The target was an FCD domain-containing protein from Jiangella.

Target sequence: MSTPDALPHPLGTLFADILAARAERRRQAAQKVFDPGAQGAALRESLRALEAYAEALERRRWPVPRQIQQDIRLHRALCQVLRH

Starting nanobody, numbered sequentially along the chain: QVQLVESGGGLVQTGDSLRLSCAASGRLDRIFILGWFRQAPGKERELVAAIIAYNGRTYYADFAKGRFTISRDNAKNMLYLRMSSLKPEDTAVYYCAAINLGGPSSLSGLAVYWGQGTQVTVSS

Co-folded model of the target and the binder:
């Protein structure tokens, strides 16, 4: 097992995943042909990325920013809407 | 963009019914979900009910099932929430929301358009 301090900082990679998921949601919403399955998948990926980032902060004993907590809560609610 | 104006809130008694209205205007063609959220003092904003715009399917939070009905009038661009059997714990500011899943990067990470909110107060 590597020492935690010797590894590349994982928060930067996880934050980049959040940005990539948001970009994909934007790309899907801009399509002329409506694809609700692809839009739903992109929302679920956004939620996964946000949760991974929040978990990484918690493992470091850093507070999760309030905006990230609110984003996760909203994404969870919308994923529930789309699952039903 | 999208503008939302709620109305119909007020002070009512336990057991009463109330209908909230939301007038929507602007670019509604990209809205994926229309919904009602609420926020009680000291609590986080929570989903009450939603309609998926493209197919009309509805969703209700557990506390709303059997008591609340969401509906939409596309010709008038209106969203409604009929609330019956109201309880003191339903006291909150109710917000209409229109959601574009692929909006720009924002603090929420979604393009969510909110109304200003309408207060509902249910006395015992």

All structures and binding effects described here were computed and would need to be confirmed by experiment.

## Mutant 1

p.Arg57Ala + p.Leu110Asp ranked about level with the starting design, which remained the working design. In CDR2, Arg57 had hydrogen-bonded to the backbone of target His84, while CDR3 Leu110 had rested against target Arg25, Leu74, His75 and Leu78. Neither new residue made a lasting contact, and these losses did not explain the unchanged rank.

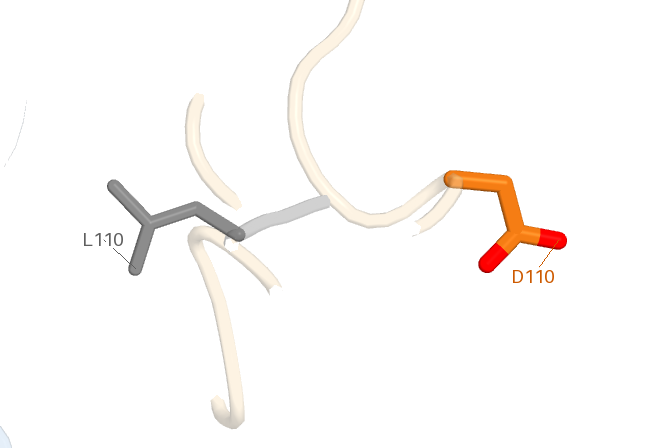
p.Leu110Asp with the old binder overlaid on the new pose, in the close-up colours of gray (old side chain), orange (new) and blue (target, here too distant to be drawn). Throughout, dashed lines are the polar contacts of just the one model drawn; only those that persist from model to model count as bonds in the text.

## Mutant 2

p.Asp29Ser + p.Ser108Thr was predicted to stabilize the complex and became the working design. CDR1 position 29 stayed clear of the target. In CDR3, Ser108 had offered only a backbone hydrogen bond to target Asp71. Threonine also bonded to Asp71 and nestled among target Phe15, Ile18, Leu50 and Ile68, while binder Ser105 gained a backbone bond to target Arg22. The added methyl group plausibly suited this hydrophobic pocket, although it was not tested alone.

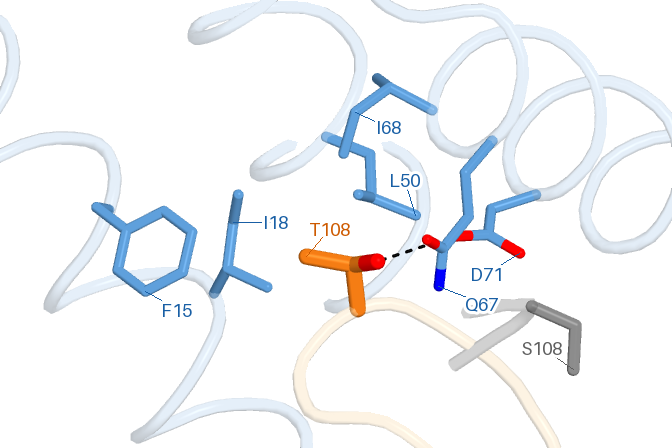
p.Ser108Thr, old binder overlaid on the new pose, with target Phe15, Ile18, Leu50, Gln67, Ile68 and Asp71.

## Mutant 3

p.Ile33Trp + p.Tyr59Ala ranked far lower than the working design. CDR1 Ile33 had lain against target Leu78, Val81 and Leu82, and CDR2 Tyr59 had engaged target Gln80, Val81 and His84. The mutant could not be placed reliably, so its contacts were unknown. Crowding by tryptophan, loss of the tyrosine ring, or both may have been responsible.

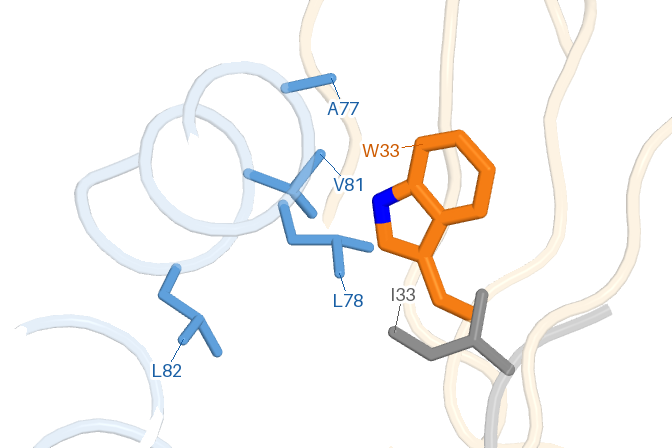
p.Ile33Trp with target Ala77, Leu78, Val81 and Leu82.

## Mutant 4

p.Ile52Phe + p.Ile99Val was a much poorer predicted binder. CDR2 position 52 still touched target Val81 and Leu82, and CDR3 position 99 still touched target Leu78. However, binder Ile33 lost target Leu78, and binder Leu101 lost its backbone bond to target Arg25. Despite some new CDR3 contacts, resizing these two hydrophobic side chains may have disturbed the fit of their neighbours.

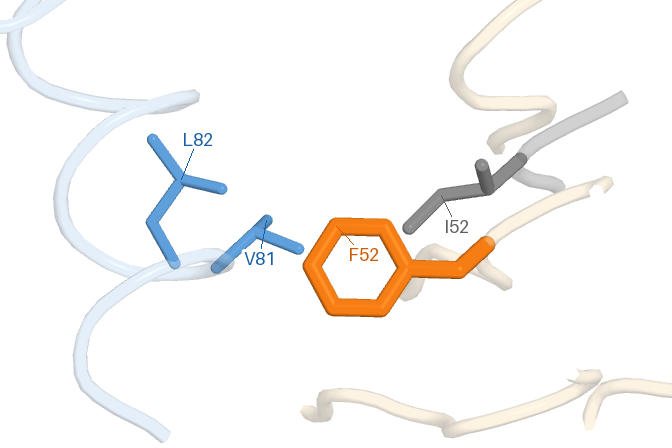
p.Ile52Phe with target Val81 and Leu82.

## Mutant 5

p.Phe32Ser + p.Asn100Asp ranked higher and was carried forward. CDR1 Phe32 had contacted target Phe34, Gln39 and Leu82, whereas serine reached only Phe34. CDR3 position 100 had no persistent partner before or after. The contacts did not account for the gain, though the added negative charge may have complemented the arginine-rich target from a distance.

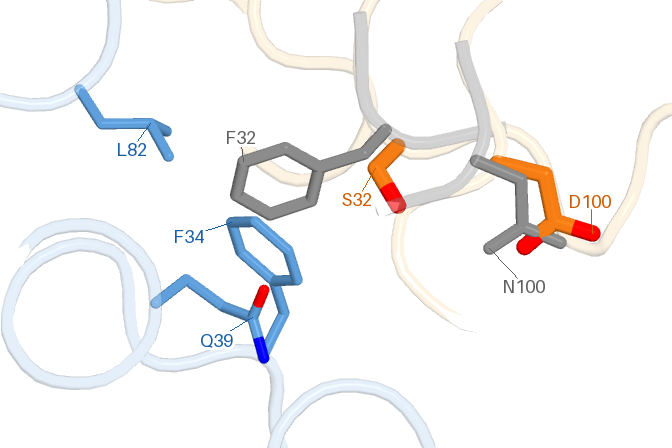
p.Phe32Ser + p.Asn100Asp with target Phe34, Gln39 and Leu82.

## Mutant 6

p.Leu101Pro + p.Ser105Arg, both in CDR3, was predicted to destabilize the complex severely. Position 101 kept its backbone bond to target Arg25 and its contact with target Gln39, but lost target Phe34. Arg105 gave up serine's backbone bond to target Arg22, and binder Gly102 lost its bond to target Arg26. A rigid proline and a positive charge near these arginines could each have unsettled the loop.

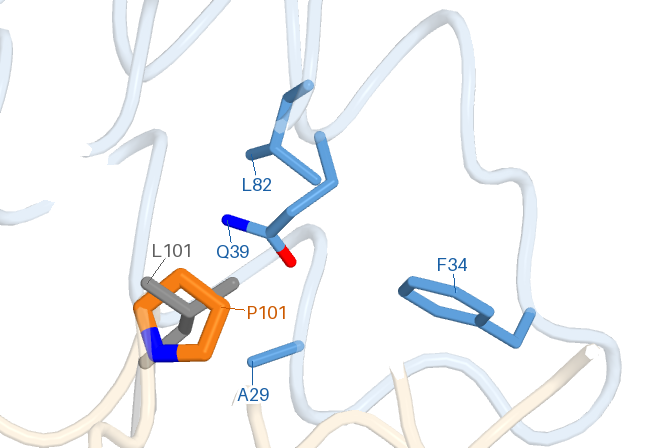
p.Leu101Pro with target Ala29, Phe34, Gln39 and Leu82.

## Mutant 7

p.Gly102Pro + p.Leu110Tyr fell far below the working design in rank. Proline traded the backbone bond to target Arg26 for contact with target Ala29. Tyr110 kept leucine's partners, added target Leu78 and hydrogen-bonded to target His75. Meanwhile, binder Thr108 lost target Phe15 and Leu50, suggesting that local gains came at the expense of CDR3 fit.

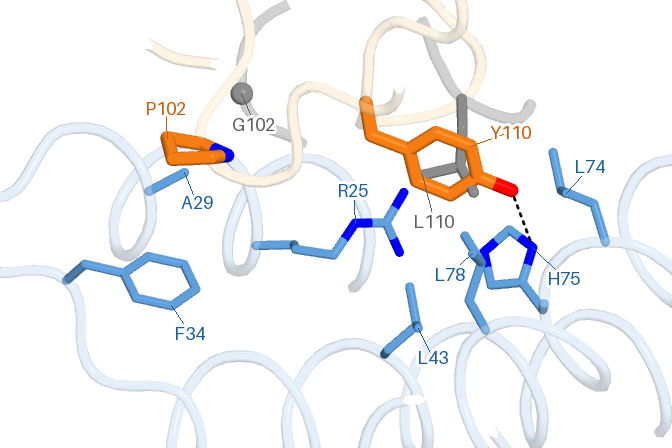
p.Gly102Pro + p.Leu110Tyr with target Arg25, Ala29, Phe34, Leu43, Leu74, His75 and Leu78.

## Mutant 8

p.Arg30Asn + p.Tyr54Gly was a better predicted binder and became the working design. CDR1 Arg30 had no regular partner by this stage, nor did asparagine. CDR2 Tyr54 had covered target Phe34 and Pro36. Glycine only grazed Phe34, but binder Asn55 now settled against it. Removing the ring may have let CDR2 reseat, and removing a positive charge may also have helped.

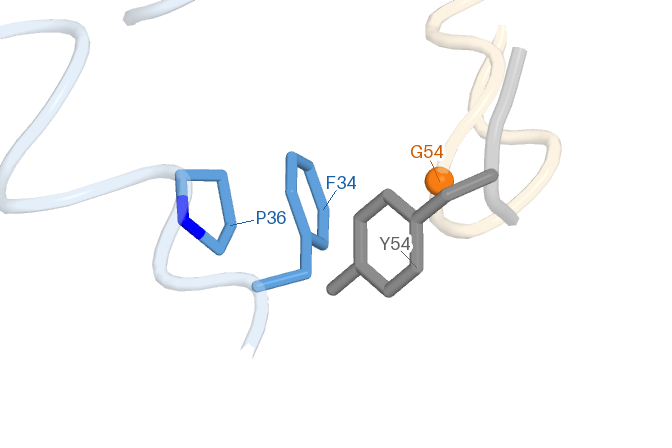
p.Tyr54Gly with target Phe34 and Pro36.

## Mutant 9

p.Asn55Ser + p.Thr108Arg ranked much lower. Ser55 lost the contact with target Phe34. Arg108 abandoned target Phe15, Leu50, Ile68 and Asp71, making only a backbone bond to target Arg22, and binder Gly102 and Ser105 lost their backbone bonds. The long, charged side chain probably could not fit where threonine had.

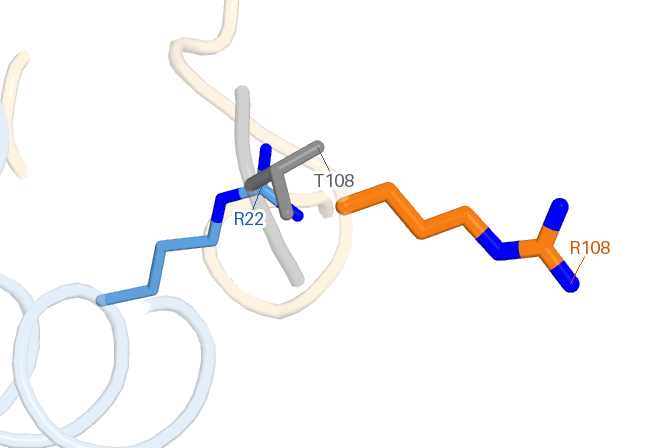
p.Thr108Arg, old binder overlaid on the new pose, with target Arg22.

## Mutant 10

Marked destabilization of the complex was predicted for p.Tyr59Asp + p.Gly103Arg. Asp59 kept target Val81 and formed a salt bridge with target Arg83, but lost target Gln80. CDR3 Gly103 had brushed target Arg26; arginine found no partner, and the bond from binder Gly102 to Arg26 disappeared. The salt bridge apparently could not offset the missing ring, possible charge repulsion, or both.

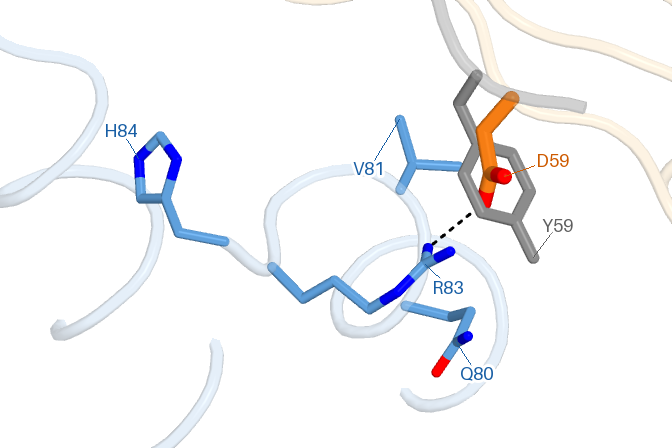
p.Tyr59Asp with target Gln80, Val81, Arg83 and His84.

## Mutant 11

p.Ile99Val + p.Ser105Val was a far poorer predicted binder. Val99 still touched target Leu78, while Val105 leaned on target Arg22 instead of hydrogen-bonding to it through the backbone. Binder Leu107 took up a bond to Arg22, so the contacts poorly explained so large a drop. The shorter side chain at 99, shared with mutant 4, may have contributed.

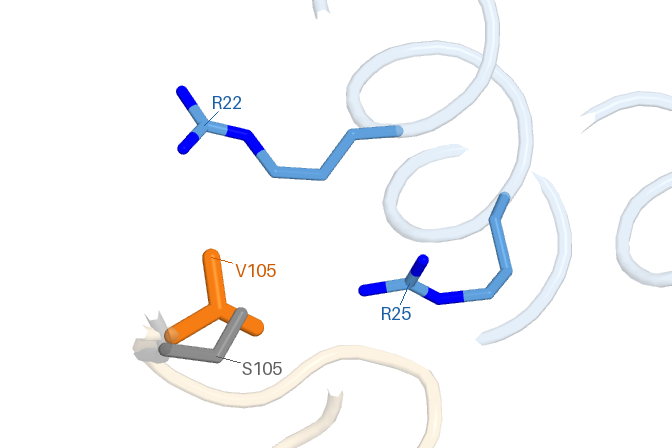
p.Ser105Val with target Arg22 and Arg25.

## Mutant 12

p.Ser32Asp + p.Ser106Ala ranked lower than the working design. Ser32 no longer had a steady partner, and aspartate gained a hydrogen bond to target Gln39. In CDR3, Ala106 lost serine's backbone bond to target Arg22 and only skimmed that residue. Serine's hydroxyl may have helped to shape the loop.

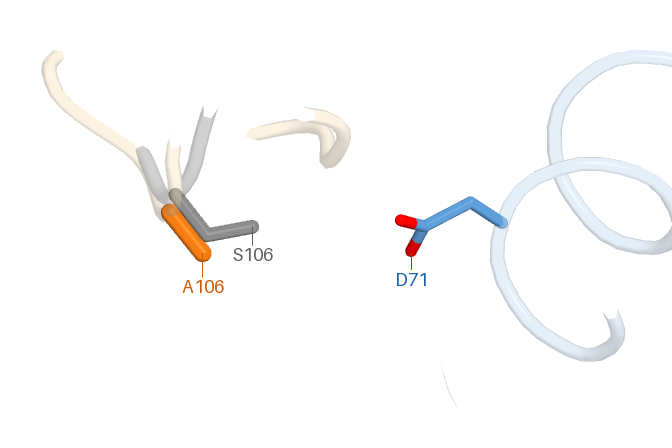
p.Ser106Ala with target Asp71.

## Mutant 13

p.Leu101Met + p.Thr108Lys was predicted to destabilize the complex greatly. Met101 retained leucine's interactions and added packing against target Arg25 and Leu43. Lys108 left the hydrophobic pocket and made only glancing contact with target Arg22, Gln67 and Asp71. As with arginine, a long cation seemed ill suited to this position, even with an aspartate nearby.

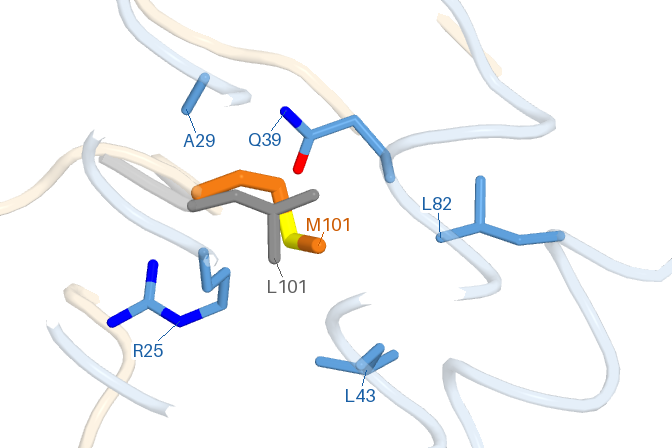
p.Leu101Met with target Arg25, Ala29, Gln39, Leu43 and Leu82.

## Mutant 14

With p.Ser32Thr + p.Ser106Gly, the design ranked far lower. Thr32 gained contact with target Phe34, and Gly106 kept the backbone bond to target Arg22. However, binder Ser105 lost its bond to Arg22, and bonding to target Arg26 moved from binder Gly102 to Gly103 and Pro104. The extra flexibility of glycine may have allowed CDR3 to shift.

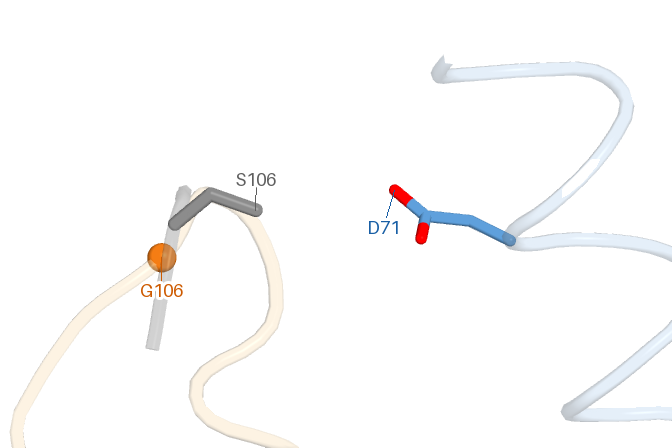
p.Ser106Gly with target Asp71.

## Mutant 15

p.Gly103Asp + p.Leu110Tyr yielded a much poorer predicted binder. Asp103 did not pair with target Arg26, which glycine had lightly touched. Tyr110 kept target Arg25, Leu74 and His75 but lost Leu43, and binder Leu101 and Gly102 both lost their backbone bonds. The loop perhaps needed glycine's conformational freedom at 103, less bulk at 110, or both.

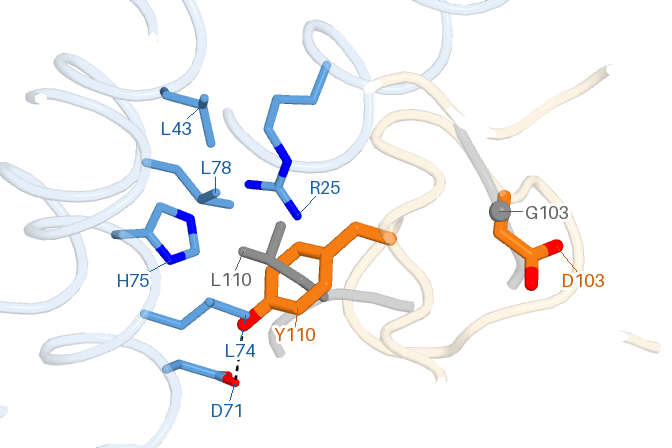
p.Gly103Asp + p.Leu110Tyr with target Arg25, Leu43, Asp71, Leu74, His75 and Leu78.

## Mutant 16

p.Tyr59Leu + p.Leu101Ala dropped steeply in rank. Tyr59 had rested on target Gln80 and Val81, and Leu101 had contacted target Gln39 and bonded to target Arg25. No dependable pose emerged for the mutant. Trimming side chains in two separate parts of the interface may have removed too much packing.

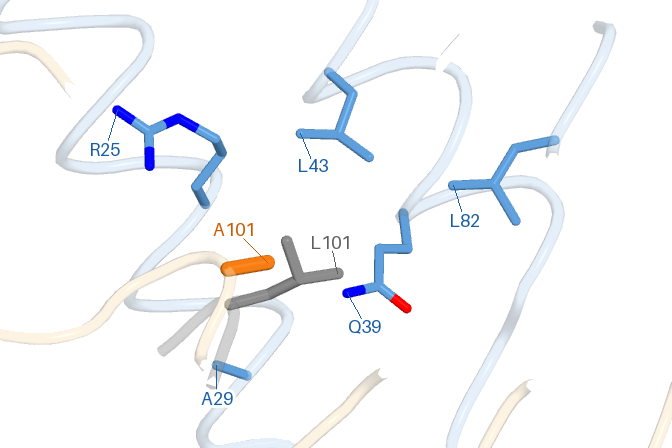
p.Leu101Ala with target Arg25, Ala29, Gln39, Leu43 and Leu82.

## Mutant 17

p.Gly103Ser + p.Ser106Ala was predicted to destabilize the complex. Like glycine, Ser103 only brushed target Arg26, but binder Gly102 lost its bond to that residue. Ala106 kept the backbone bond to target Arg22 this time, so loss of that bond could not explain both alanine mutants. A subtler change in loop shape was possible.

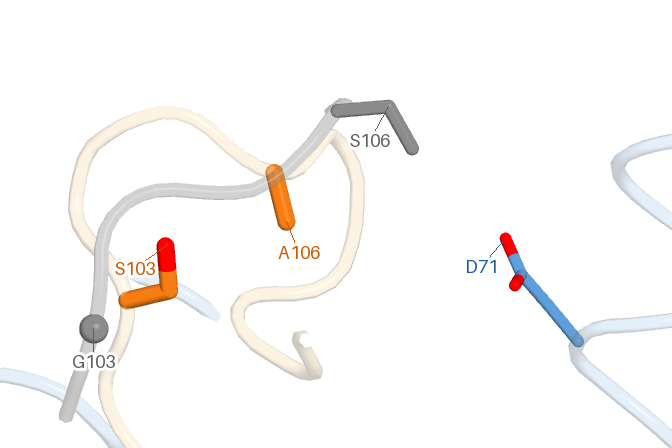
p.Gly103Ser + p.Ser106Ala with target Asp71.

## Mutant 18

p.Tyr59Leu + p.Leu110Val ranked far lower. Leu59 preserved the contacts with target Gln80 and Val81. Val110 kept target His75 and gained Leu78, but no longer reached Arg25, Leu43 or Leu74. Reduced packing may have mattered, although mutant 1 had tolerated losing Leu110 in the starting design, and the missing ring at 59 was an equally possible cause.

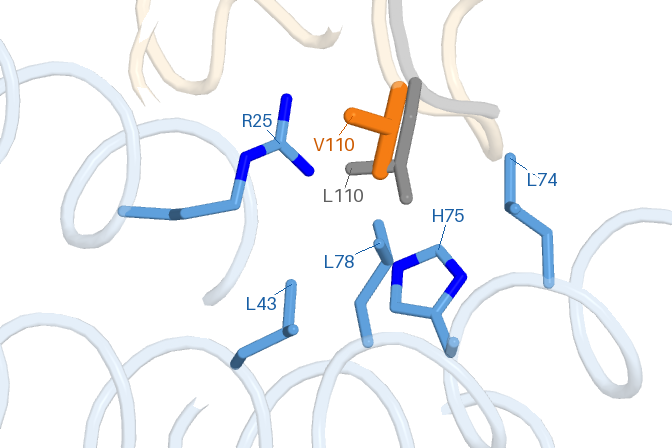
p.Leu110Val with target Arg25, Leu43, Leu74, His75 and Leu78.

## Final design and target preferences

Mutant 8 was the best design overall, carrying p.Asp29Ser + p.Arg30Asn + p.Phe32Ser + p.Tyr54Gly + p.Asn100Asp + p.Ser108Thr. It was a far better predicted binder than the starting nanobody, and its interface was modelled with confidence.

Final sequence: QVQLVESGGGLVQTGDSLRLSCAASGRLSNISILGWFRQAPGKERELVAAIIAGNGRTYYADFAKGRFTISRDNAKNMLYLRMSSLKPEDTAVYYCAAIDLGGPSSLTGLAVYWGQGTQVTVSS

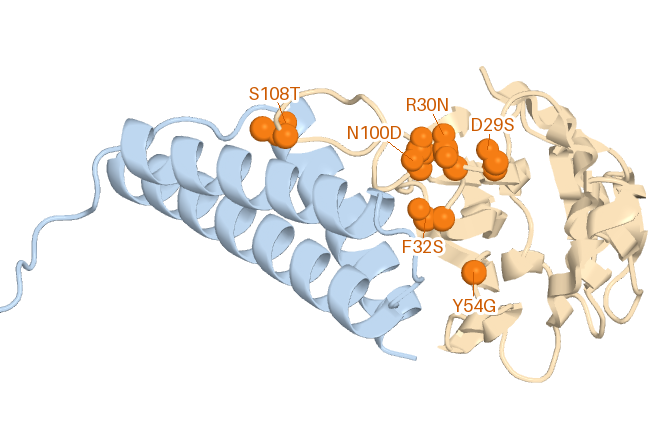
The final complex, with the target in pale blue, the binder in pale orange and the side chains that differ from the start as orange spheres.

Because replacements came in pairs, preferences at single positions remained inferences. The predictions favored a hydrophobic face against the target's C-terminal helix, from Leu74 to Leu82. The binder supplied this through Ile33, Ile52, Ile99 and the ring of Tyr59, supported by framework Phe37 and Leu47 and by CDR2 Ala50. Near target Phe34, small residues at binder positions 32 and 54 were compatible with higher rank.

In CDR3, the predictions favored compact, hydroxyl-bearing Thr108, which paired with target Asp71 while packing against target Phe15, Leu50 and Ile68. Leucines at binder positions 101, 107 and 110 provided further packing. Binder Leu101, Gly102, Ser105 and Ser106 met target Arg25, Arg26 and Arg22 through backbone hydrogen bonds, which argued for keeping the glycines and serines of this loop.

The predictions disfavored mutants with arginine or lysine added to CDR3, proline at 101 or 102, tyrosine at 110, resized isoleucines at 33, 52 or 99, or no ring at 59. A new hydrogen bond or salt bridge was not enough in itself, and preserving the fit of CDR3 appeared to matter more.